Refining a nanobody against a bacterial nucleoside triphosphate pyrophosphatase

The target is a bacterial nucleoside triphosphate pyrophosphatase, with this sequence: MIIGADTIVAIDGKCLGKPKDKEEAASMLQLLSGKTHQVLTGVTIQSENRKETFYEQTEVTFWTLAQNEIDRYIETGEPLDKAGSYGIQGKGALFVQRIDGDYFSVVGLPIAKTVRVLETFGITPF

The site consists mostly of strands and loops. One stretch, from Ala10 to Lys18, offers backbone groups for hydrogen bonding, and beside it lies a strand surface bearing Gln38, Leu40, Tyr55 and Gln57.

The binder is a nanobody (VHH), which starts as: DVQLVESGGGSVQAGGSLRLSCAASGKTDDISVMGWFRQAPGKEREGVAAGFRYFGVTYYADSVKGRFTVSLDNAENTVYLQMNSLKPEDTALYYCAAGDPENYDLLSPEAYDYWGQGTQVTVSS

Its CDR2 loop mainly meets the target's strand surface, while CDR3 runs along the target's backbone from Gly13 to Lys18. Numbering is sequential along each chain and follows no antibody scheme. Every structure and outcome here is predicted by computation, and none is measured. Each step adds mutations to the working design, the best binder so far.

1. What does F55E/Y59T do to the starting design? The variant underperforms heavily in silico. The binder's Phe55 normally rests against target Leu40, Tyr55 and Gln57, and its Tyr59 against target Ile11, Asp12 and Gly13. With both rings replaced, no reliable binding position emerges. A charge beside a leucine and a shortened side chain at the loop could each be costly, but the pair cannot be separated. The starting design stays.

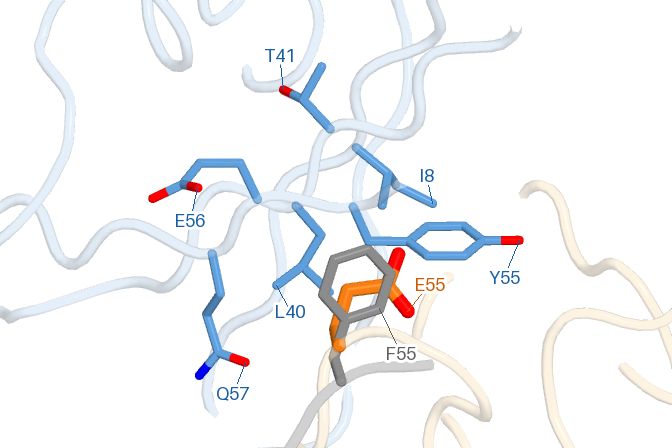
F55E, laid onto the earlier design's pose, with the old side chain gray, the new one orange and target residues, including Leu40, Tyr55 and Gln57, blue. In every panel, a dashed line is a polar contact in that particular model; the discussion ignores those that don't recur across predictions.

2. How does M34A/Y54H fare? It outperforms the starting design in silico. The binder's Tyr54 simply leans on target Tyr55, whereas His54 keeps that packing and adds a hydrogen bond, as its ring nitrogens are well suited to do. The binder's Tyr59 also gains a hydrogen bond to the backbone of target Ile11. Position 34, in CDR1, makes no lasting target contact as methionine or alanine, though an indirect contribution remains possible. Both mutations enter the working design.

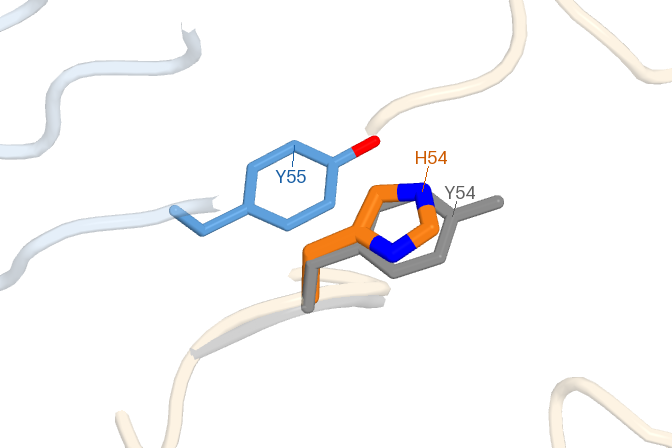
Y54H beside target Tyr55.

3. What happens in CDR3 with D105T/L106V? In silico, it underperforms the working design by a wide margin. The binder's Asp105 forms a salt bridge with target Lys14, while its Leu106 bonds backbone to backbone with target Gly13 and packs against Gly13 and Cys15. The variant cannot be placed with confidence. Threonine lacks the charge and valine has less reach, so either could matter. Neither is kept.

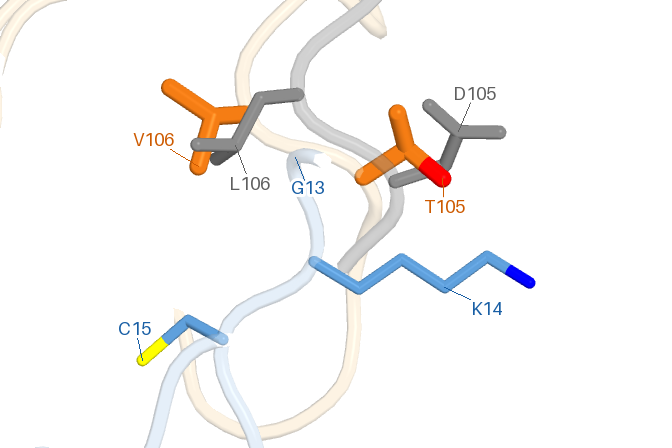
D105T/L106V with target Gly13, Lys14 and Cys15.

4. What would you expect from H54S/F55W? This pair underperforms badly in silico and is dropped. The binder's His54 bonds to target Tyr55, and its Phe55 lies across target Leu40, Tyr55 and Gln57, but their replacements yield no trustworthy complex. Serine may be too short to reach its partner, and tryptophan, although aromatic, may be too bulky for the space.

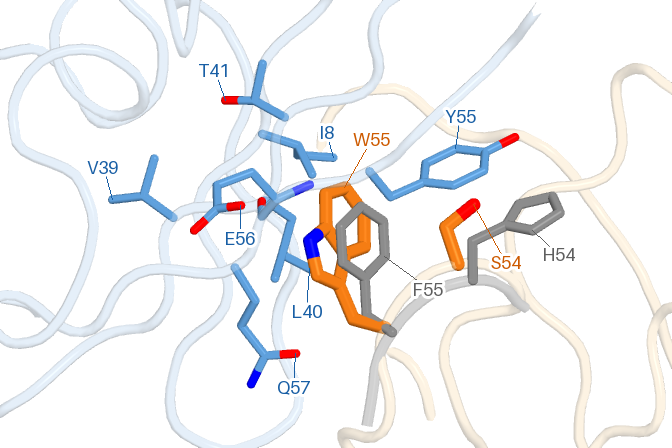
H54S/F55W, laid onto the earlier design's pose, near target Leu40, Tyr55 and Gln57.

5. And if the same positions take H54L/F55I? The result underperforms sharply in silico, so the working design stands. Both new side chains are hydrophobic, but leucine cannot reproduce histidine's side-chain hydrogen bonding, and isoleucine offers no flat ring to target Leu40 and Tyr55. These are only plausible reasons, since the variant's placement is uncertain.

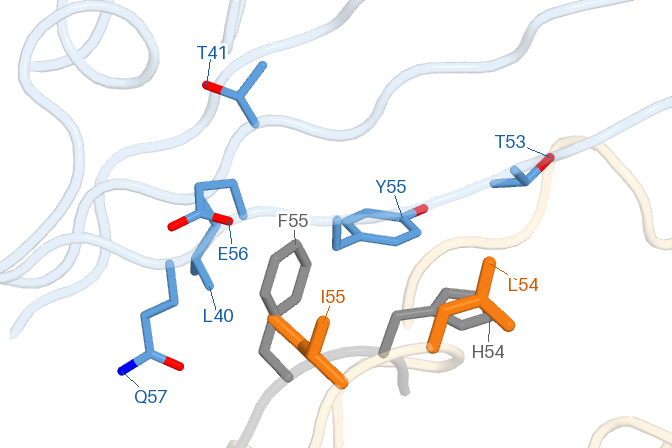
H54L/F55I among target Leu40, Thr41, Tyr55 and Gln57.

6. Where does F52D/Y104T lead? To a variant that greatly underperforms in silico and is set aside. The binder's Phe52 covers target Ala10, Cys15 and Leu40, while its Tyr104 holds target Cys15 through the backbone. After mutation, no convincing arrangement appears. Burying aspartate against that nonpolar patch would mean stripping water from a charge, a likely penalty, although threonine's share is unknown.

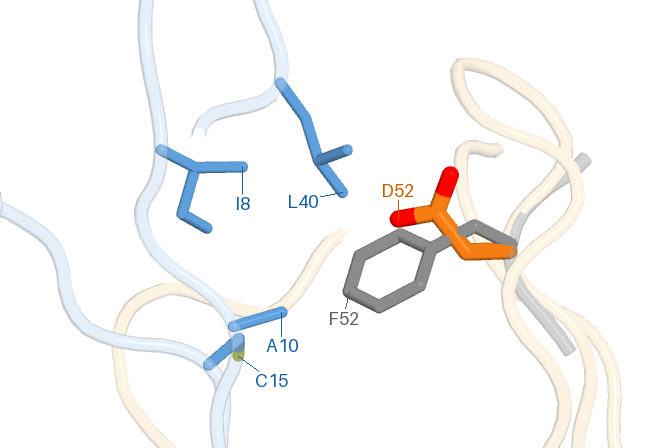
F52D, laid onto the earlier design's pose, with target Ile8, Ala10, Cys15 and Leu40.

7. What comes of H54Y/F55I? It underperforms the working design severely in silico, has no dependable docking position and is discarded. Binder position 54 returns to tyrosine, which packs on target Tyr55 in the starting design without a hydrogen bond. Since tyrosine is tolerated there, suspicion falls on the loss of the binder's Phe55 ring from target Leu40, Tyr55 and Gln57, though F55I is not tested alone.

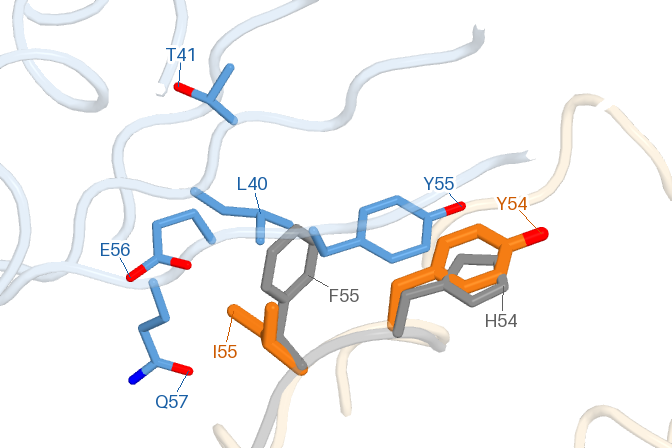
H54Y/F55I next to target Leu40, Tyr55 and Gln57.

8. How does the design respond to Y104S/L107N? It roughly ties in silico, and the working design is retained. The binder's Ser104 makes the same backbone bond to target Cys15 as tyrosine, suggesting that the ring is dispensable. Its residue 107 only grazes target Gly13 as leucine or asparagine. The binder's Pro101 loses target Cys15, and its Glu102 loses target Gly17 and Lys18. The contacts do not explain why those losses cost so little.

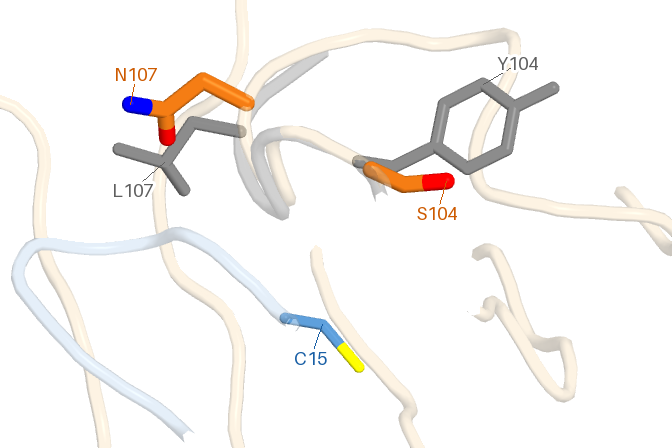
Y104S/L107N with target Cys15.

9. What about F55Q/V57T? A large drop follows: the variant underperforms in silico and is not carried forward. The binder's Phe55 sits on target Leu40, Tyr55 and Gln57, and its Val57 on target Gln38. Their replacements leave the binding position unresolved. Both mutations add polarity, which probably suits this packing surface poorly, even though threonine nearly matches valine in shape.

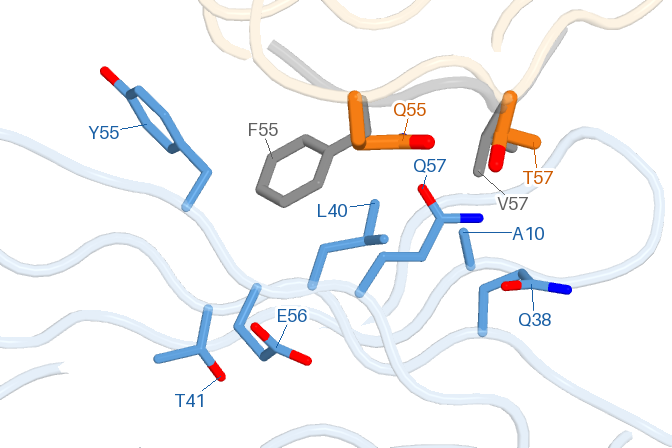
F55Q/V57T, laid onto the earlier design's pose, near target Gln38, Leu40, Tyr55 and Gln57.

10. Which way does F52Y/L106Q go? It underperforms steeply in silico, and both mutations are rejected. The binder's Phe52 contacts target Ala10, Cys15 and Leu40, and its Leu106 contacts target Gly13 and Cys15. No new contacts can be assigned reliably. A hydroxyl and an amide both need hydrogen-bond partners when buried, and these largely nonpolar surroundings may not supply them.

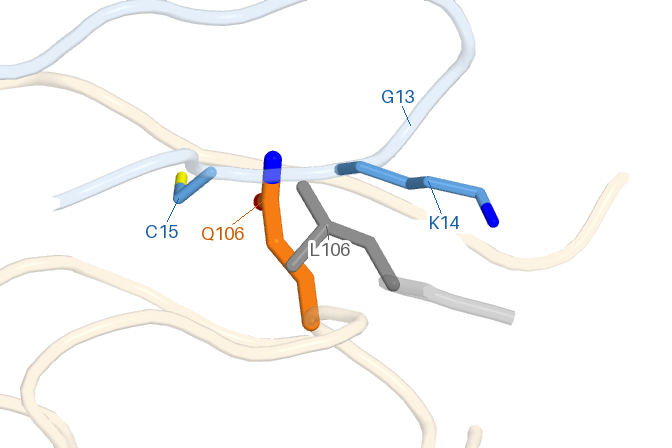
L106Q alongside target Gly13, Lys14 and Cys15.

11. What is the effect of Y59F/D105S? In silico the pair underperforms considerably, leaving the working design unchanged. The binder's Phe59 still touches target Asp12 and Gly13 but, lacking tyrosine's hydroxyl, neither bonds to nor packs on Ile11. Its Ser105 merely brushes target Gly13 and Lys14, without aspartate's salt bridge. The binder's Phe55 also loses target Gln57, and its Pro101 loses target Cys15. Removing two polar links together may loosen the wider interface.

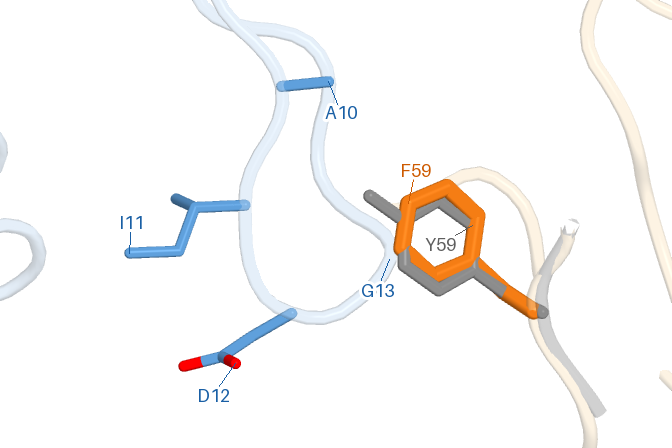
Y59F with target Ala10, Ile11, Asp12 and Gly13.

12. How does G56N/Y104V compare? It outperforms the working design in silico and takes its place. The binder's Asn56 keeps glycine's backbone bond to target Gln57, and its Val104 keeps tyrosine's backbone bond to target Cys15. Elsewhere, binder Val57 gains packing on target Leu40, while binder Phe52 loses target Cys15. These shifts do not clearly explain the gain. Valine's preference for an extended backbone might help, but neither mutation can be credited alone.

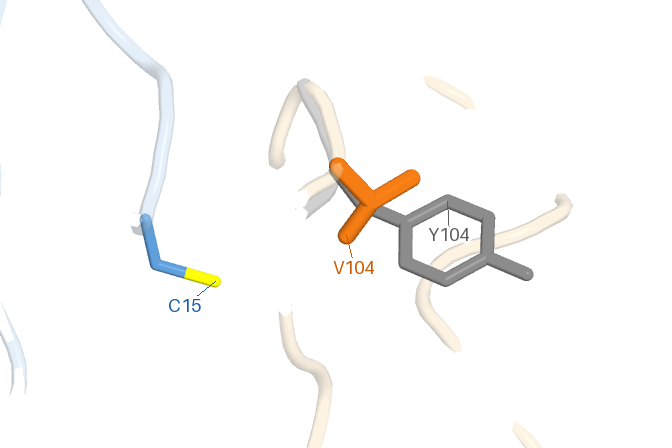
Y104V beside target Cys15.

13. What follows from D105N/L106Q? The variant underperforms the new working design by a long way in silico and is abandoned, with no credible bound position. By now the binder's Asp105 only skims target Gly13 and Lys14, whereas its Leu106 still bonds to target Gly13 and packs on Gly13 and Cys15. Losing leucine's nonpolar packing therefore seems the likelier cause.

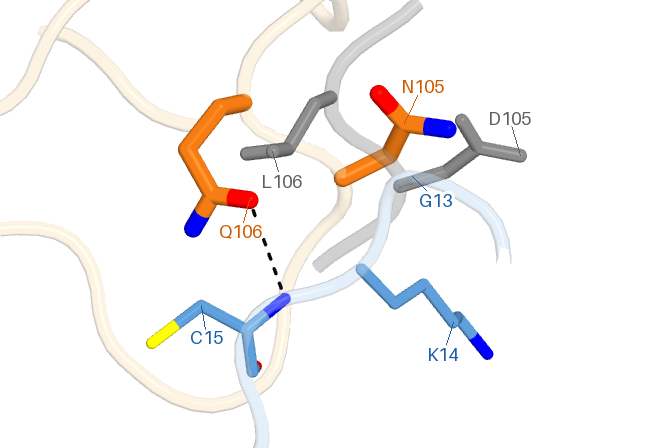
D105N/L106Q near target Gly13, Lys14 and Cys15.

14. What would you predict for F52Y/H54Q? It underperforms drastically in silico, and neither mutation stays. The binder's Phe52 rests on target Ala10 and Leu40, and its His54 both packs against and bonds to target Tyr55. The variant's position is too uncertain to read. Tyrosine may push a hydroxyl into the nonpolar patch, while glutamine offers hydrogen bonding without histidine's rigid ring.

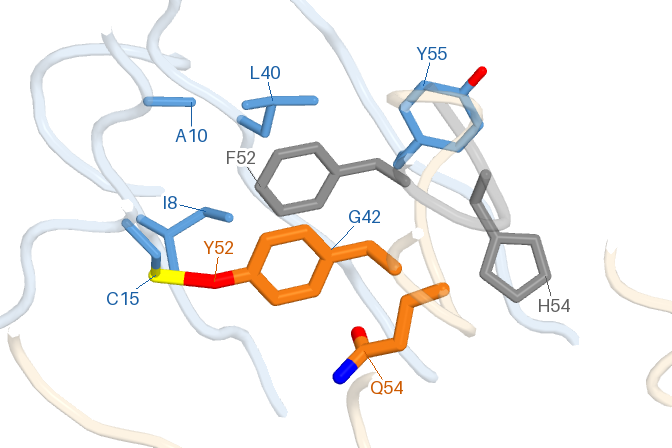
F52Y/H54Q among target Ala10, Cys15, Leu40 and Tyr55.

15. How does F52L/P101N turn out? This variant underperforms substantially in silico and is passed over. The binder's Leu52 touches target Cys15 instead of Ala10 and Leu40, and its Asn101 gives up proline's packing on Cys15 without finding a steady substitute. Binder Phe55 also loses target Glu56. Hydrophobicity alone may not suffice at position 52, and removing proline may make CDR3 floppier.

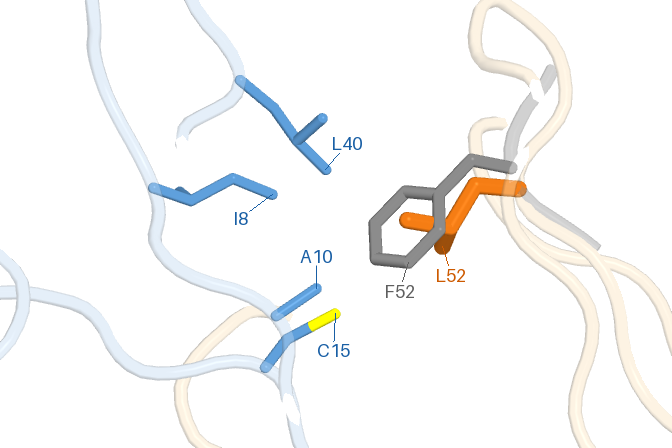
F52L with target Ile8, Ala10, Cys15 and Leu40.

16. What does N56T/D105Q bring? It comes out about level in silico, so the working design holds. The binder's Thr56 preserves the backbone bond to target Gln57 and adds another hydrogen bond to it. Its Gln105 packs on target Lys14, which aspartate hardly reaches. Binder Phe52 regains target Cys15, while binder Phe55 loses target Glu56. Extra contacts evidently need not improve predicted binding.

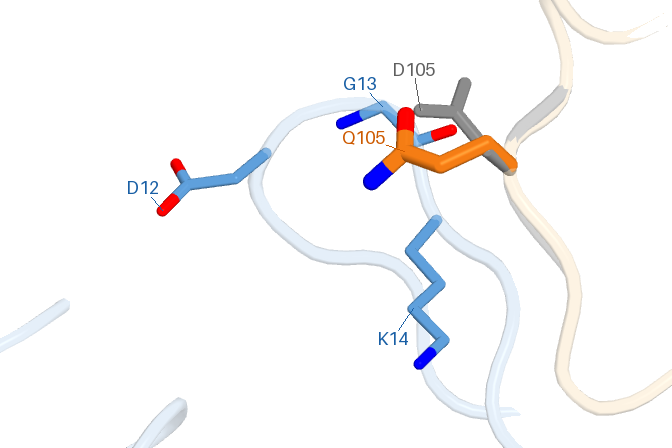
D105Q next to target Asp12, Gly13 and Lys14.

The best design overall comes from step 12, carries M34A/Y54H/G56N/Y104V, and far outperforms the start in silico, with a confidently predicted interface. Its sequence is: DVQLVESGGGSVQAGGSLRLSCAASGKTDDISVAGWFRQAPGKEREGVAAGFRHFNVTYYADSVKGRFTVSLDNAENTVYLQMNSLKPEDTALYYCAAGDPENVDLLSPEAYDYWGQGTQVTVSS

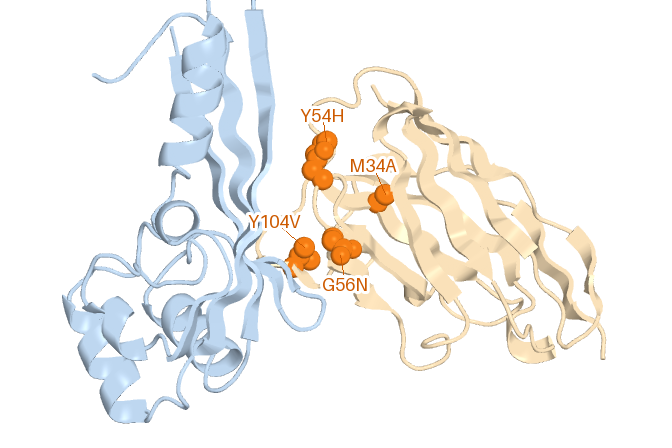
The whole final complex, with the target pale blue, the binder pale orange and side chains that differ from the start as orange spheres.

So what does this target want from a binder? In CDR2, the predictions favor rings of a particular size and chemistry: Phe52 on target Ala10 and Leu40, Phe55 across target Leu40, Thr41 and Tyr55 through Gln57, His54 bonding to target Tyr55, and Tyr59 bonding to the backbone of target Ile11. The binder's Val57 adds nonpolar packing on target Gln38 and Leu40.

In CDR3, they favor backbone pairing, with binder Asn103 and Val104 on target Cys15 and binder Leu106 on target Gly13. Asn103 also bonds to the backbone of target Gly17 and Lys18, while the binder's Pro101 and Leu106 pack around target Cys15. Binder positions 56 and 104, which bond through their backbones, accept several side chains, and position 105 appears not to require a charge.

Because the mutations come in pairs, rules for single positions remain inferences. Still, the predictions argue against adding polarity at binder positions 52, 55 and 106, replacing either phenylalanine even with another hydrophobic residue, shortening Leu106, or removing the hydroxyl of Tyr59.